Scientist: A tryptophan stands out on the target, beside a glycine-rich loop at the binding site. The protein is the lysozyme inhibitor LprI-like N-terminal domain-containing protein from Rhodobacterales, and the design is a helical minibinder of 68 residues.

The target sequence is: MRGGRIFGIGMALLLAARPAVAQDILYSDDATRACLTAAQDSVAQEACIGASANACMSANDLGGTTMGMGGCLDREYQYWDGLLNAYYQTAIARAKKMDAEVRAYTPEAAVAEQTLREMQRAWIPYRDAACDFERAQWGGGTGGGPAAVGCLMRMTGEQALSLGRFGYGQ

The starting binder is: MSELDELLDRRNKIRFYFWVMRELYFQAKAAGDPDAPGDFSYAEIERYLEERGPEEAERLFREFMRSR

Co-folded model of the target and the binder:
Amino acid sequence: MRGGRIFGIGMALLLAARPAVAQDILYSDDATRACLTAAQDSVAQEACIGASANACMSANDLGGTTMGMGGCLDREYQYWDGLLNAYYQTAIARAKKMDAEVRAYTPEAAVAEQTLREMQRAWIPYRDAACDFERAQWGGGTGGGPAAVGCLMRMTGEQALSLGRFGYGQ
Amino acid sequence: MSELDELLDRRNKIRFYFWVMRELYFQAKAAGDPDAPGDFSYAEIERYLEERGPEEAERLFREFMRSR
């Protein structure tokens, strides 16, 4: 409890975090947002997935290490995860509105909210399994980790854009 | 590279580069180097493709697309 804790804990670590902060500064969503703004259809929108991760991995030493590749991909995955969650809430609201209107004419068909919730509930474990399979195709190679994160980014971006088209399609 | 750039959207570019990284990893393993760098990097693949030229890069991309 005495000697080892004092010299190693407080003073040696006070500035060790700066390199991690510098790496975080190198990522930006700008490339993806610019791509989406210019996109004129769903195919062009889906082609935007990976734009910011690609810029991150191409810009410097981040694309030269396993941790840097995984970090770049994870940052854009987090961007799409945030959009997915927001677009899902908008899609639910639209589905509820559609069901209220359908109930007036064909009540047994007012299942948009129910089926949207069921779809998303089934999609999450499917995505996770698909990306586990992508990792497994590396046979233990260190590229498997970043490959799995890239898979999460891709599938989450695709789902976010799909729900966004539904939620804002009117 | 401009023809390949037109064929590669951002989504397919990342998948393609990781596919090339994996192919090179297993080629090195098969050649009897069990410590072959499993950490080929994105920047190394970009250089690898540039050094081979656009015709070879396009051939590899078509192979990638067939393997999916």
């Amino acid at each position: 409890m005495r000697g080892g804790r004092i010299f190693g804990i407080g003073m040696a670590l006070l500035l060790a975090a700066r390199p991690a902060v510098a790496q975080d500064i190198l990522y930006s969503d700008d490339a993806t947002r610019a791509c989406l703004t210019a996109a004129q259809d769903s195919v062009a929108q889906e082609a935007c997935i990976g734009a910011s991760a690609n810029a991150c991995m191409s810009a410097n030493d981040l694309g030269g290490t396993t941790m840097g590749m995984g970090g770049c991909l994870d940052r854009e995955y987090q961007y799409w995860d945030g959009l997915l969650n927001a677009y899902y809430q908008t899609a639910i609201a639209r589905a509820k509105k559609m069901d209220a209107e359908v109930r007036a004419y064909t009540p047994e068909a007012a299942v948009a909210e129910q089926t949207l919730r069921e779809m998303q509930r089934a999609w999450i474990p499917y995505r996770d399994a698909a990306c586990d399979f992508e990792r497994a195709q590396w046979g233990g190679g260190t590229g498997g980790g970043p490959a799995a994160v890239g898979c999460l980014m891709r599938m989450t971006g695709e789902q976010a854009l799909s729900l966004g088209r539904f939620g804002y399609g009117q | 590279m401009s023809e390949l750039d037109e064929l590669l959207d951002r989504r397919n570019k990342i998948r393609f580069y990781f596919w090339v990284m994996r192919e090179l990893y297993f080629q090195a393993k098969a050649a009897g180097d069990p410590d072959a760098p499993g950490d080929f990097s994105y920047a190394e693949i970009e250089r690898y493709l540039e050094e081979r030229g656009p015709e070879e890069a396009e051939r590899l991309f078509r192979e990638f697309m067939r393997s999916r």

How do the two meet?

Colleague: Every structure and every gain, loss or tie here is a computational estimate, with nothing measured. The binder's second helix runs from the target's Ala47, past Leu73, to that tryptophan, Trp138. A binder loop and the start of the third helix lie near the target's Gly64 and Met69.

Scientist: What does Tyr42Arg do, in the binder's third helix?

Colleague: It underperforms the starting design in silico by a wide margin. Tyr42 hydrogen-bonds to the target's Asn54, rests against Met57 and Met69, and makes a backbone hydrogen bond with Gly63. With arginine, the binder cannot be placed reliably. A flexible, charged side chain is probably a poor substitute for a ring between methionines.

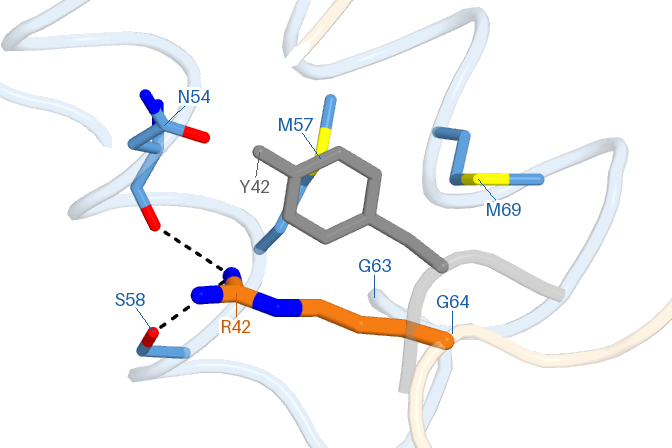
Tyr42Arg near the target's Asn54, Met57 and Met69, with the old side chain gray, the new one orange and target residues blue. Each close-up shows one of several predicted models, with close polar atoms joined by dashes; a bond that most other predictions lack is treated as absent in the text.

Scientist: What about Asp9Val+Arg15Phe+Arg22Gln?

Colleague: That variant is predicted to bind much more weakly. In the parent, meaning the best design so far, Asp9 touches the target's Ala47, Arg15 sits beside the similarly charged Arg154, and Arg22 hydrogen-bonds to Gln137 while lying against Trp138. The variant has no dependable binding geometry, and the blame cannot be divided among its changes.

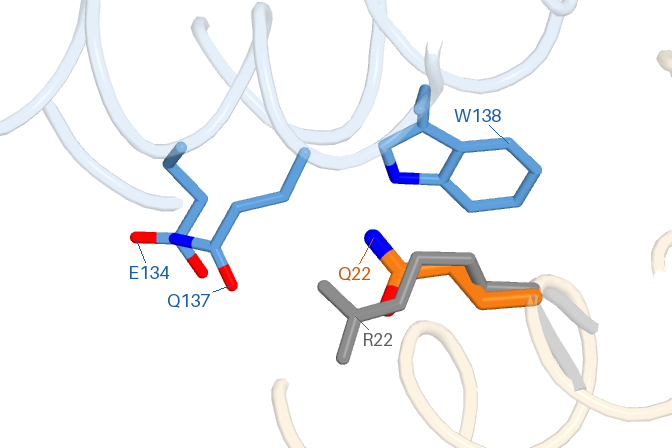
Arg22Gln with the target's Glu134, Gln137 and Trp138.

Scientist: And Arg10Phe+Arg22Tyr+Tyr25Leu, all along the second helix?

Colleague: The combination is computed to be strongly unfavorable. The binder shifts, and Phe10 keeps the backbone bond to the target's Ala47 while adding contact with Cys48, Gly50 and Asn54. However, Tyr22 retains Trp138 without the Gln137 hydrogen bond, Leu25 loses the tyrosine's contact with Gly141, and the binder's Phe26 leaves Trp138. Losses at that end of the helix may outweigh the gains at the other.

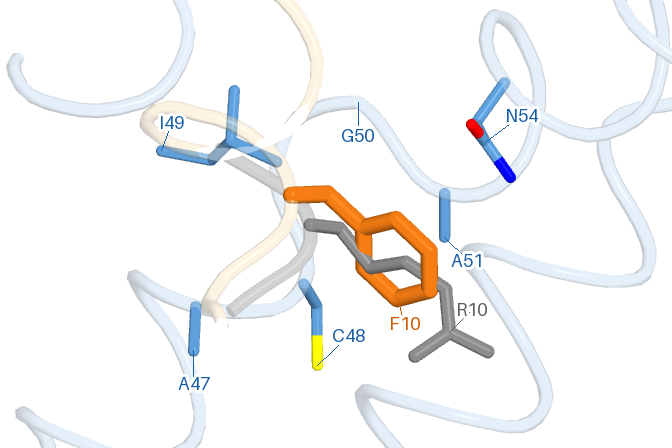
Arg10Phe beside the target's Ala47, Cys48, Gly50, Ala51 and Asn54.

Scientist: How does Arg15Glu fare?

Colleague: It is predicted to bind more tightly, and it becomes the parent. Arg15 puts a positive charge next to the target's Arg154, whereas Glu15 forms a salt bridge with it. Turning repulsion into attraction is the likely reason. Elsewhere, the binder's Tyr42 gains a backbone bond with Gly64, while Arg11 loses its salt bridge to Glu46 and Ser41 loosens from Gly63 and Gly64.

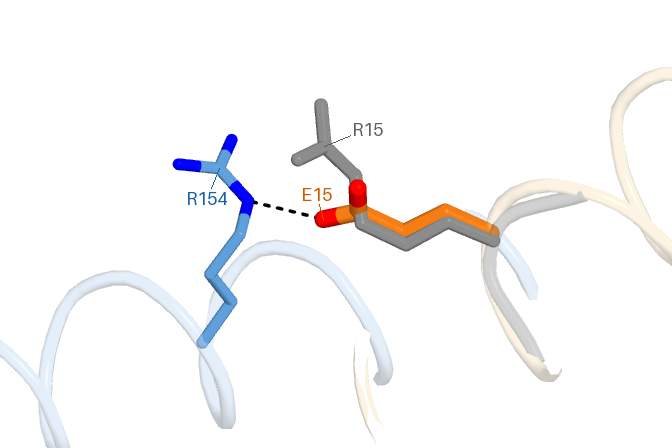
Arg15Glu and the target's Arg154.

Scientist: What happens with Arg11Val, a helical turn earlier?

Colleague: The change is predicted to be severely deleterious. In this parent, Arg11 only grazes the target's Glu46, Ala47 and Arg154, yet valine leaves no trustworthy model of the complex. Such light contacts hardly explain the drop. Arginine's reach toward the target's glutamates, seen in the starting design, may still matter, and valine is also a poor helix former.

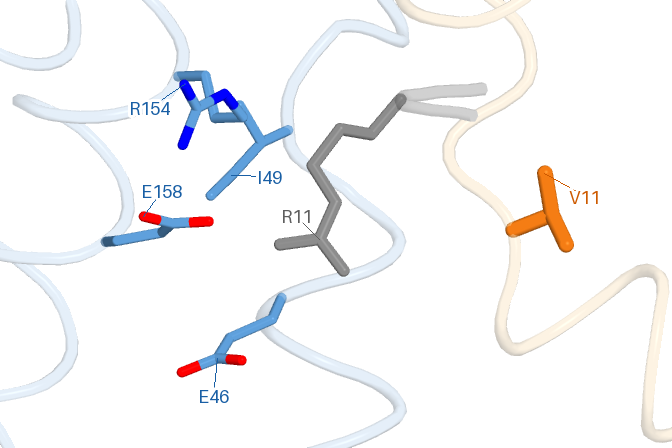
Arg11Val with the target's Glu46, Ile49, Arg154 and Glu158.

Scientist: And Asp9Val+Ile14Val+Leu60Ala?

Colleague: In silico, it greatly underperforms the parent. Ile14 nestles among the target's Gly50, Asn54, Met57 and Leu73, while the smaller valine keeps only Leu73 of these and picks up Met153. Positions 9 and 60 have no stable target contact before or after. An underfilled pocket is plausible, though trimming Leu60 could also unsettle the binder's own fold.

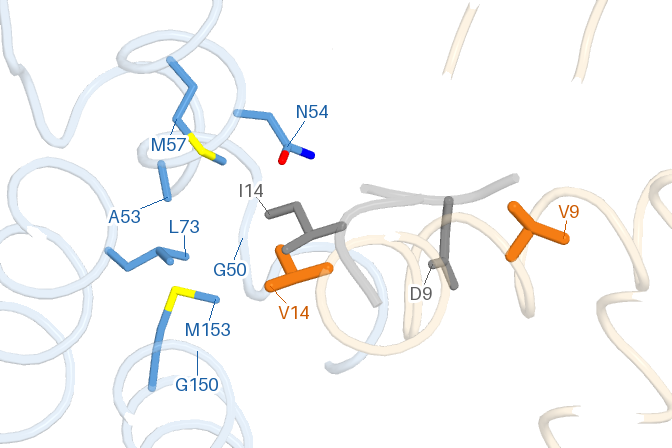
Ile14Val and Asp9Val, with target residues including Gly50, Asn54, Met57, Leu73 and Met153.

Scientist: What does Phe18Trp give, in the middle of that helix?

Colleague: Predicted binding is far weaker. Phe18 occupies a hydrophobic patch formed by the target's Met69, Leu73, Pro146 and Ala147. With tryptophan the binder's position becomes uncertain, which suggests that the patch lacks room for the larger indole.

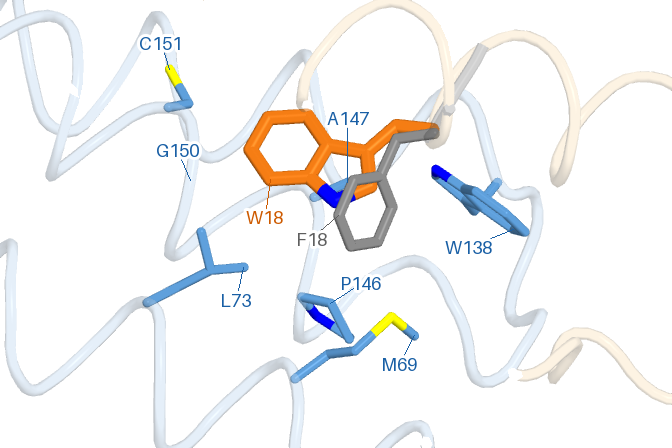
Phe18Trp among the target's Met69, Leu73, Trp138, Pro146 and Ala147.

Scientist: What about Ser41Ala, in the loop before the third helix?

Colleague: It is computed to be unfavorable. Alanine sits more firmly against the target's Gly64 than serine does, but the neighboring Tyr42 loses its backbone hydrogen bond to that glycine. Serine may help hold the loop in the shape that bond needs.

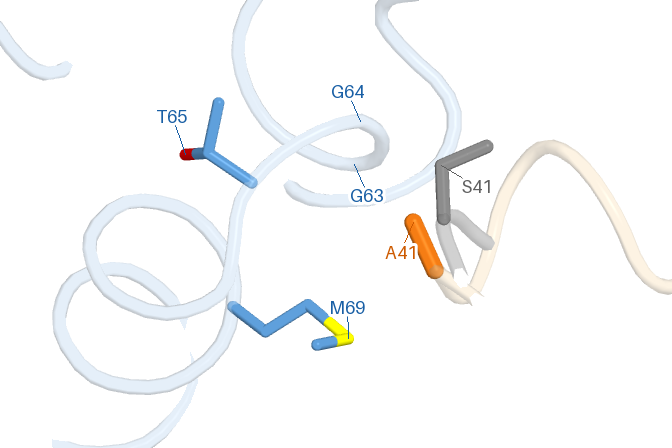
Ser41Ala near the target's Gly63, Gly64, Thr65 and Met69.

Scientist: How about Arg11Tyr?

Colleague: This variant underperforms in silico. Arginine's faint contacts with the target's Glu46, Ala47 and Arg154 disappear, tyrosine finds no lasting partner, and the binder moves on the target. Together with the valine result, that suggests a long, positively charged side chain suits this position.

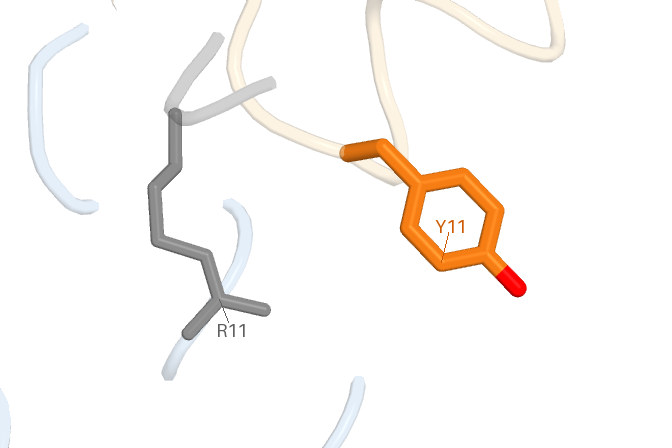
Close-up of the binder's Arg11Tyr, drawn without target residues.

Scientist: And Gln27Trp, farther along the second helix?

Colleague: It is predicted to be highly deleterious. Gln27 has no consistent contact with the target, yet the tryptophan variant cannot be positioned with confidence. The contacts offer no explanation for this.

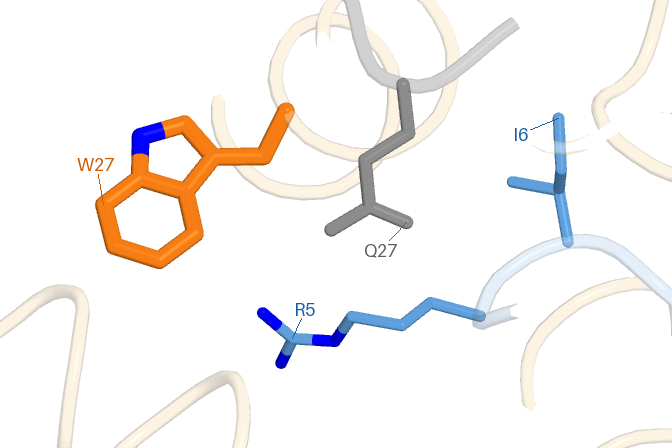
Gln27Trp with the target's Arg5 and Ile6.

Scientist: What comes of Arg10Pro+Phe40Met+Tyr42Trp?

Colleague: It outperforms the parent in silico and takes its place, with Glu15 retained. Arg10 only skims the target's Cys35 and Ala47, whereas Pro10 fits against Gly50 and Ala51, and its backbone hydrogen-bonds to Asn54. Proline is often comfortable at the start of a helix, as here. Trp42 gives up the tyrosine's bond to Asn54 but keeps Met57, Met69 and the Gly64 backbone bond. Position 40 brushes Met69 either way. The binder's Arg11 also regains its Glu46 salt bridge, while Phe18 loses Met69. No single change can be credited from this comparison.

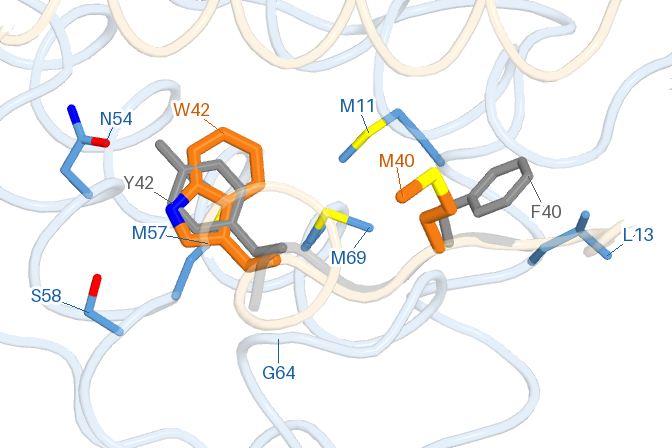
Tyr42Trp and Phe40Met, with target residues including Asn54, Met57, Gly64 and Met69.

Scientist: What does Arg22Glu do on that background?

Colleague: The variant is predicted to bind far more weakly. Arg22 lies against the target's Gln137 and Trp138 and hydrogen-bonds to the glutamine. Glutamate keeps only the tryptophan contact. It is shorter, cannot donate that hydrogen bond when charged, and offers no cation to the aromatic ring, all of which may contribute.

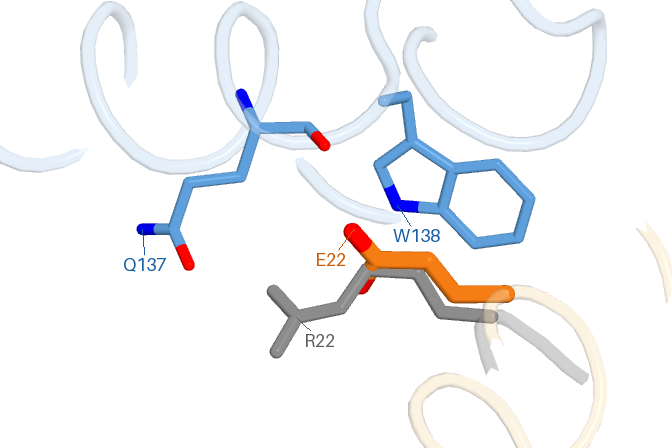
Arg22Glu beside the target's Gln137 and Trp138.

Scientist: And Phe18Tyr?

Colleague: The added hydroxyl is computed to be unfavorable. Both rings touch the target's Leu73, Pro146 and Ala147, so the contacts alone do not explain it. Given the tryptophan result, I infer a snug, nonpolar site that accepts extra bulk or polarity poorly.

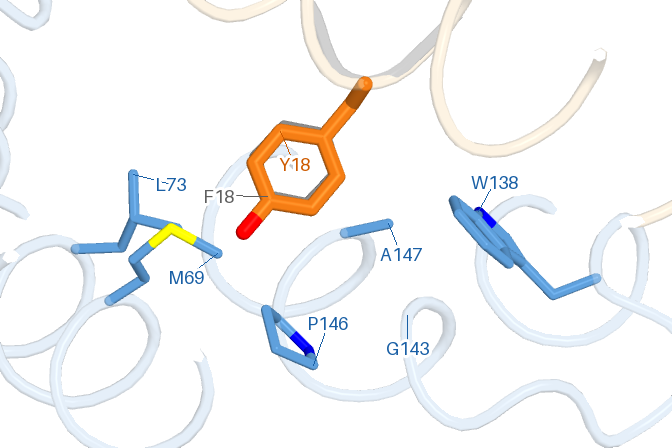
Phe18Tyr with the target's Met69, Leu73, Pro146 and Ala147.

Scientist: How does Asp9Leu+Phe26Arg+Trp42Tyr compare?

Colleague: It underperforms heavily in silico. Leu9 has a lighter hold on the target's Ala47 than aspartate does. Arg26 trades the phenylalanine's contact with Trp138 for a hydrogen bond to the Gln137 backbone. Tyr42 recovers the Asn54 bond but loses Gly64, and the binder's Arg11 loses its Glu46 salt bridge. The new polar bonds apparently fail to repay those losses, though no one change is isolated.

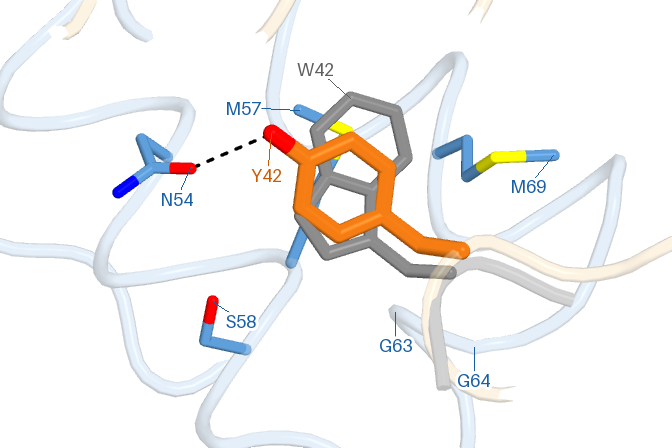
Trp42Tyr near the target's Asn54, Met57, Gly64 and Met69.

Scientist: What about Asp9Phe+Lys13Val+Met21Trp?

Colleague: Together they are predicted to be deleterious. Position 9 still contacts the target's Ala47, and position 13 still just reaches Asn54. Met21 rests on Trp138, while Trp21 also extends to Met69, Thr142 and Gly143. The broader contact leaves the loss unexplained. Crowding by the indole or a less stable helix with valine are both possible.

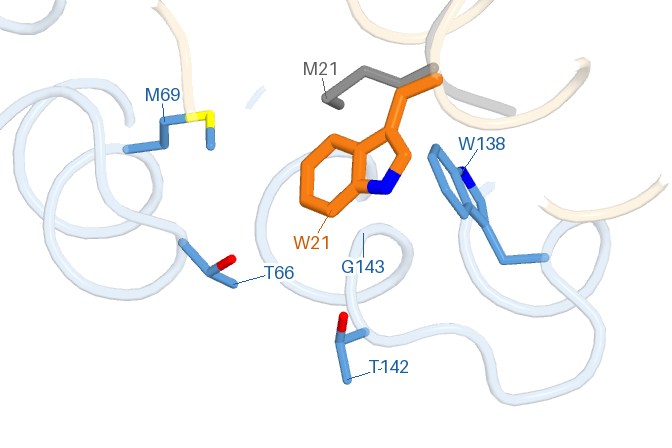
Met21Trp with the target's Thr66, Met69, Trp138, Thr142 and Gly143.

Scientist: And Trp42Phe?

Colleague: Binding is predicted to be weaker. Phenylalanine stays against the target's Met57 and Met69 but loses Gly64, backbone hydrogen bond included. This isolates position 42 and suggests that the larger ring seats the backbone better in this parent. It does not establish tryptophan's advantage over tyrosine.

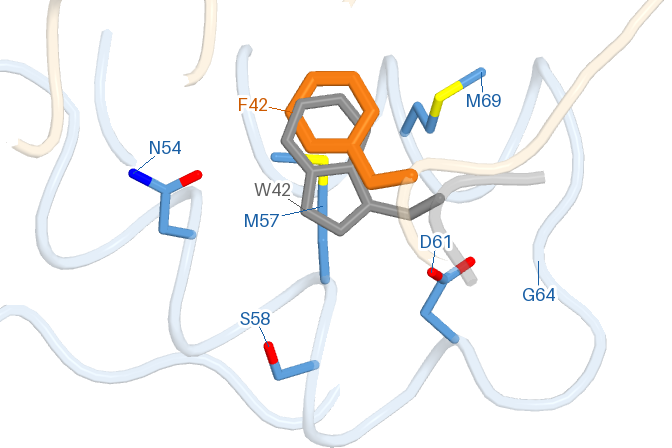
Trp42Phe near the target's Met57, Gly64 and Met69.

Scientist: What is the outcome for Asp9Pro+Glu15Asp+Arg22Tyr?

Colleague: That set is computed to be very unfavorable. Pro9 keeps the contact with the target's Ala47. Asp15, one carbon shorter than glutamate, only grazes Arg154, and the salt bridge is gone. Tyr22 touches Trp138 but lets go of Gln137. Either lost polar interaction could be costly, and a new backbone bond from the binder's Asp39 to Thr142 does not appear to compensate.

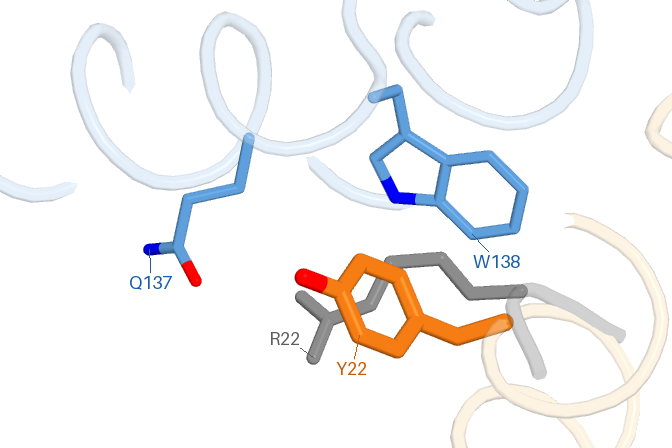
Arg22Tyr with the target's Gln137 and Trp138.

Scientist: And Asp9Pro+Ile14Val+Met40Pro?

Colleague: It is predicted to bind more weakly than the parent. Pro9 again touches the target's Ala47. Where Met40 only brushes Met69, Pro40 gains a backbone hydrogen bond to Thr66 and contact with Gly143. Val14, however, has just a loose hold on the Gly50, Asn54, Met57 and Leu73 pocket that isoleucine fills. Both variants containing Val14 fall behind, which points toward isoleucine, although each carries other changes.

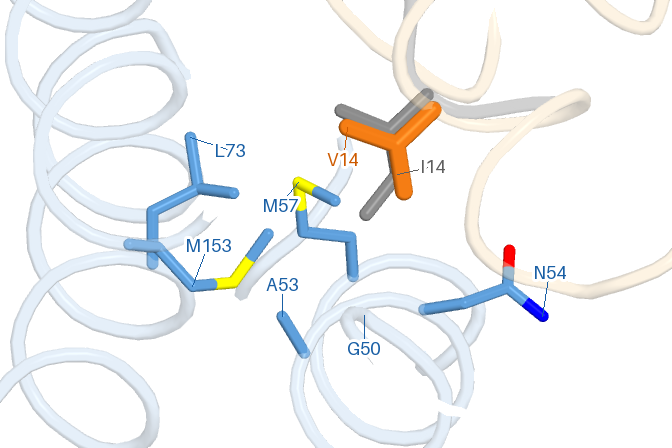
Ile14Val among the target's Gly50, Asn54, Met57, Leu73 and Met153.

Scientist: Which design comes out best overall?

Colleague: The one carrying Arg10Pro+Arg15Glu+Phe40Met+Tyr42Trp. It outperforms the starting design in silico, and its interface is modelled with confidence, though whether it really binds is unknown.

Its sequence is: MSELDELLDPRNKIEFYFWVMRELYFQAKAAGDPDAPGDMSWAEIERYLEERGPEEAERLFREFMRSR

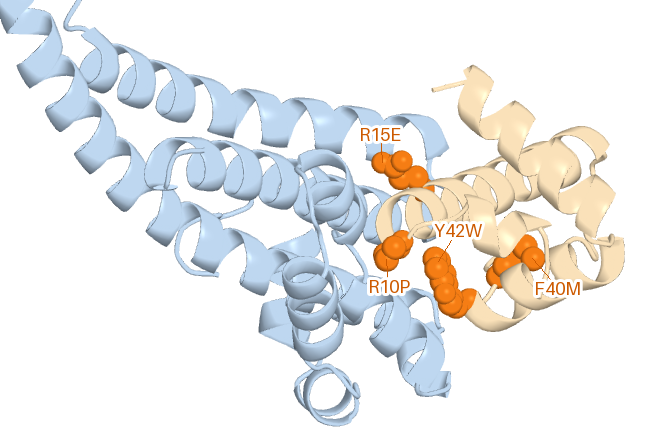
The whole final complex, with the target pale blue, the binder pale orange and side chains that differ from the start shown as orange spheres.

Scientist: So what does this target want from a binder?

Colleague: The predictions favor a closely fitted hydrophobic center with matched polar groups on either side. In the center, binder position 14 appears to suit isoleucine, against the target's Met57 and Leu73, and position 18 suits phenylalanine, against Leu73, Pro146 and Ala147. Position 42 favors a large aromatic over Met57 and Met69, with its backbone bonded to Gly64 and serine just before it.

At one end, the favored residues are arginine at 11, which pairs with the target's Glu46 and Glu158 in the final model, and glutamate at 15, long enough to reach Arg154. Proline at 10 fits against Gly50 and Ala51, though its own contribution is unresolved. At the other end, arginine at 22 joins Gln137 and Trp138, with the binder's Met21 and Phe26 also covering that tryptophan.

The predictions argue against a positive charge facing Arg154, against replacing arginine at 11 or 22, and against a larger or more polar ring at 18. They also disfavor arginine or phenylalanine at 42, tryptophan at 27 and, less certainly, a smaller side chain at 14.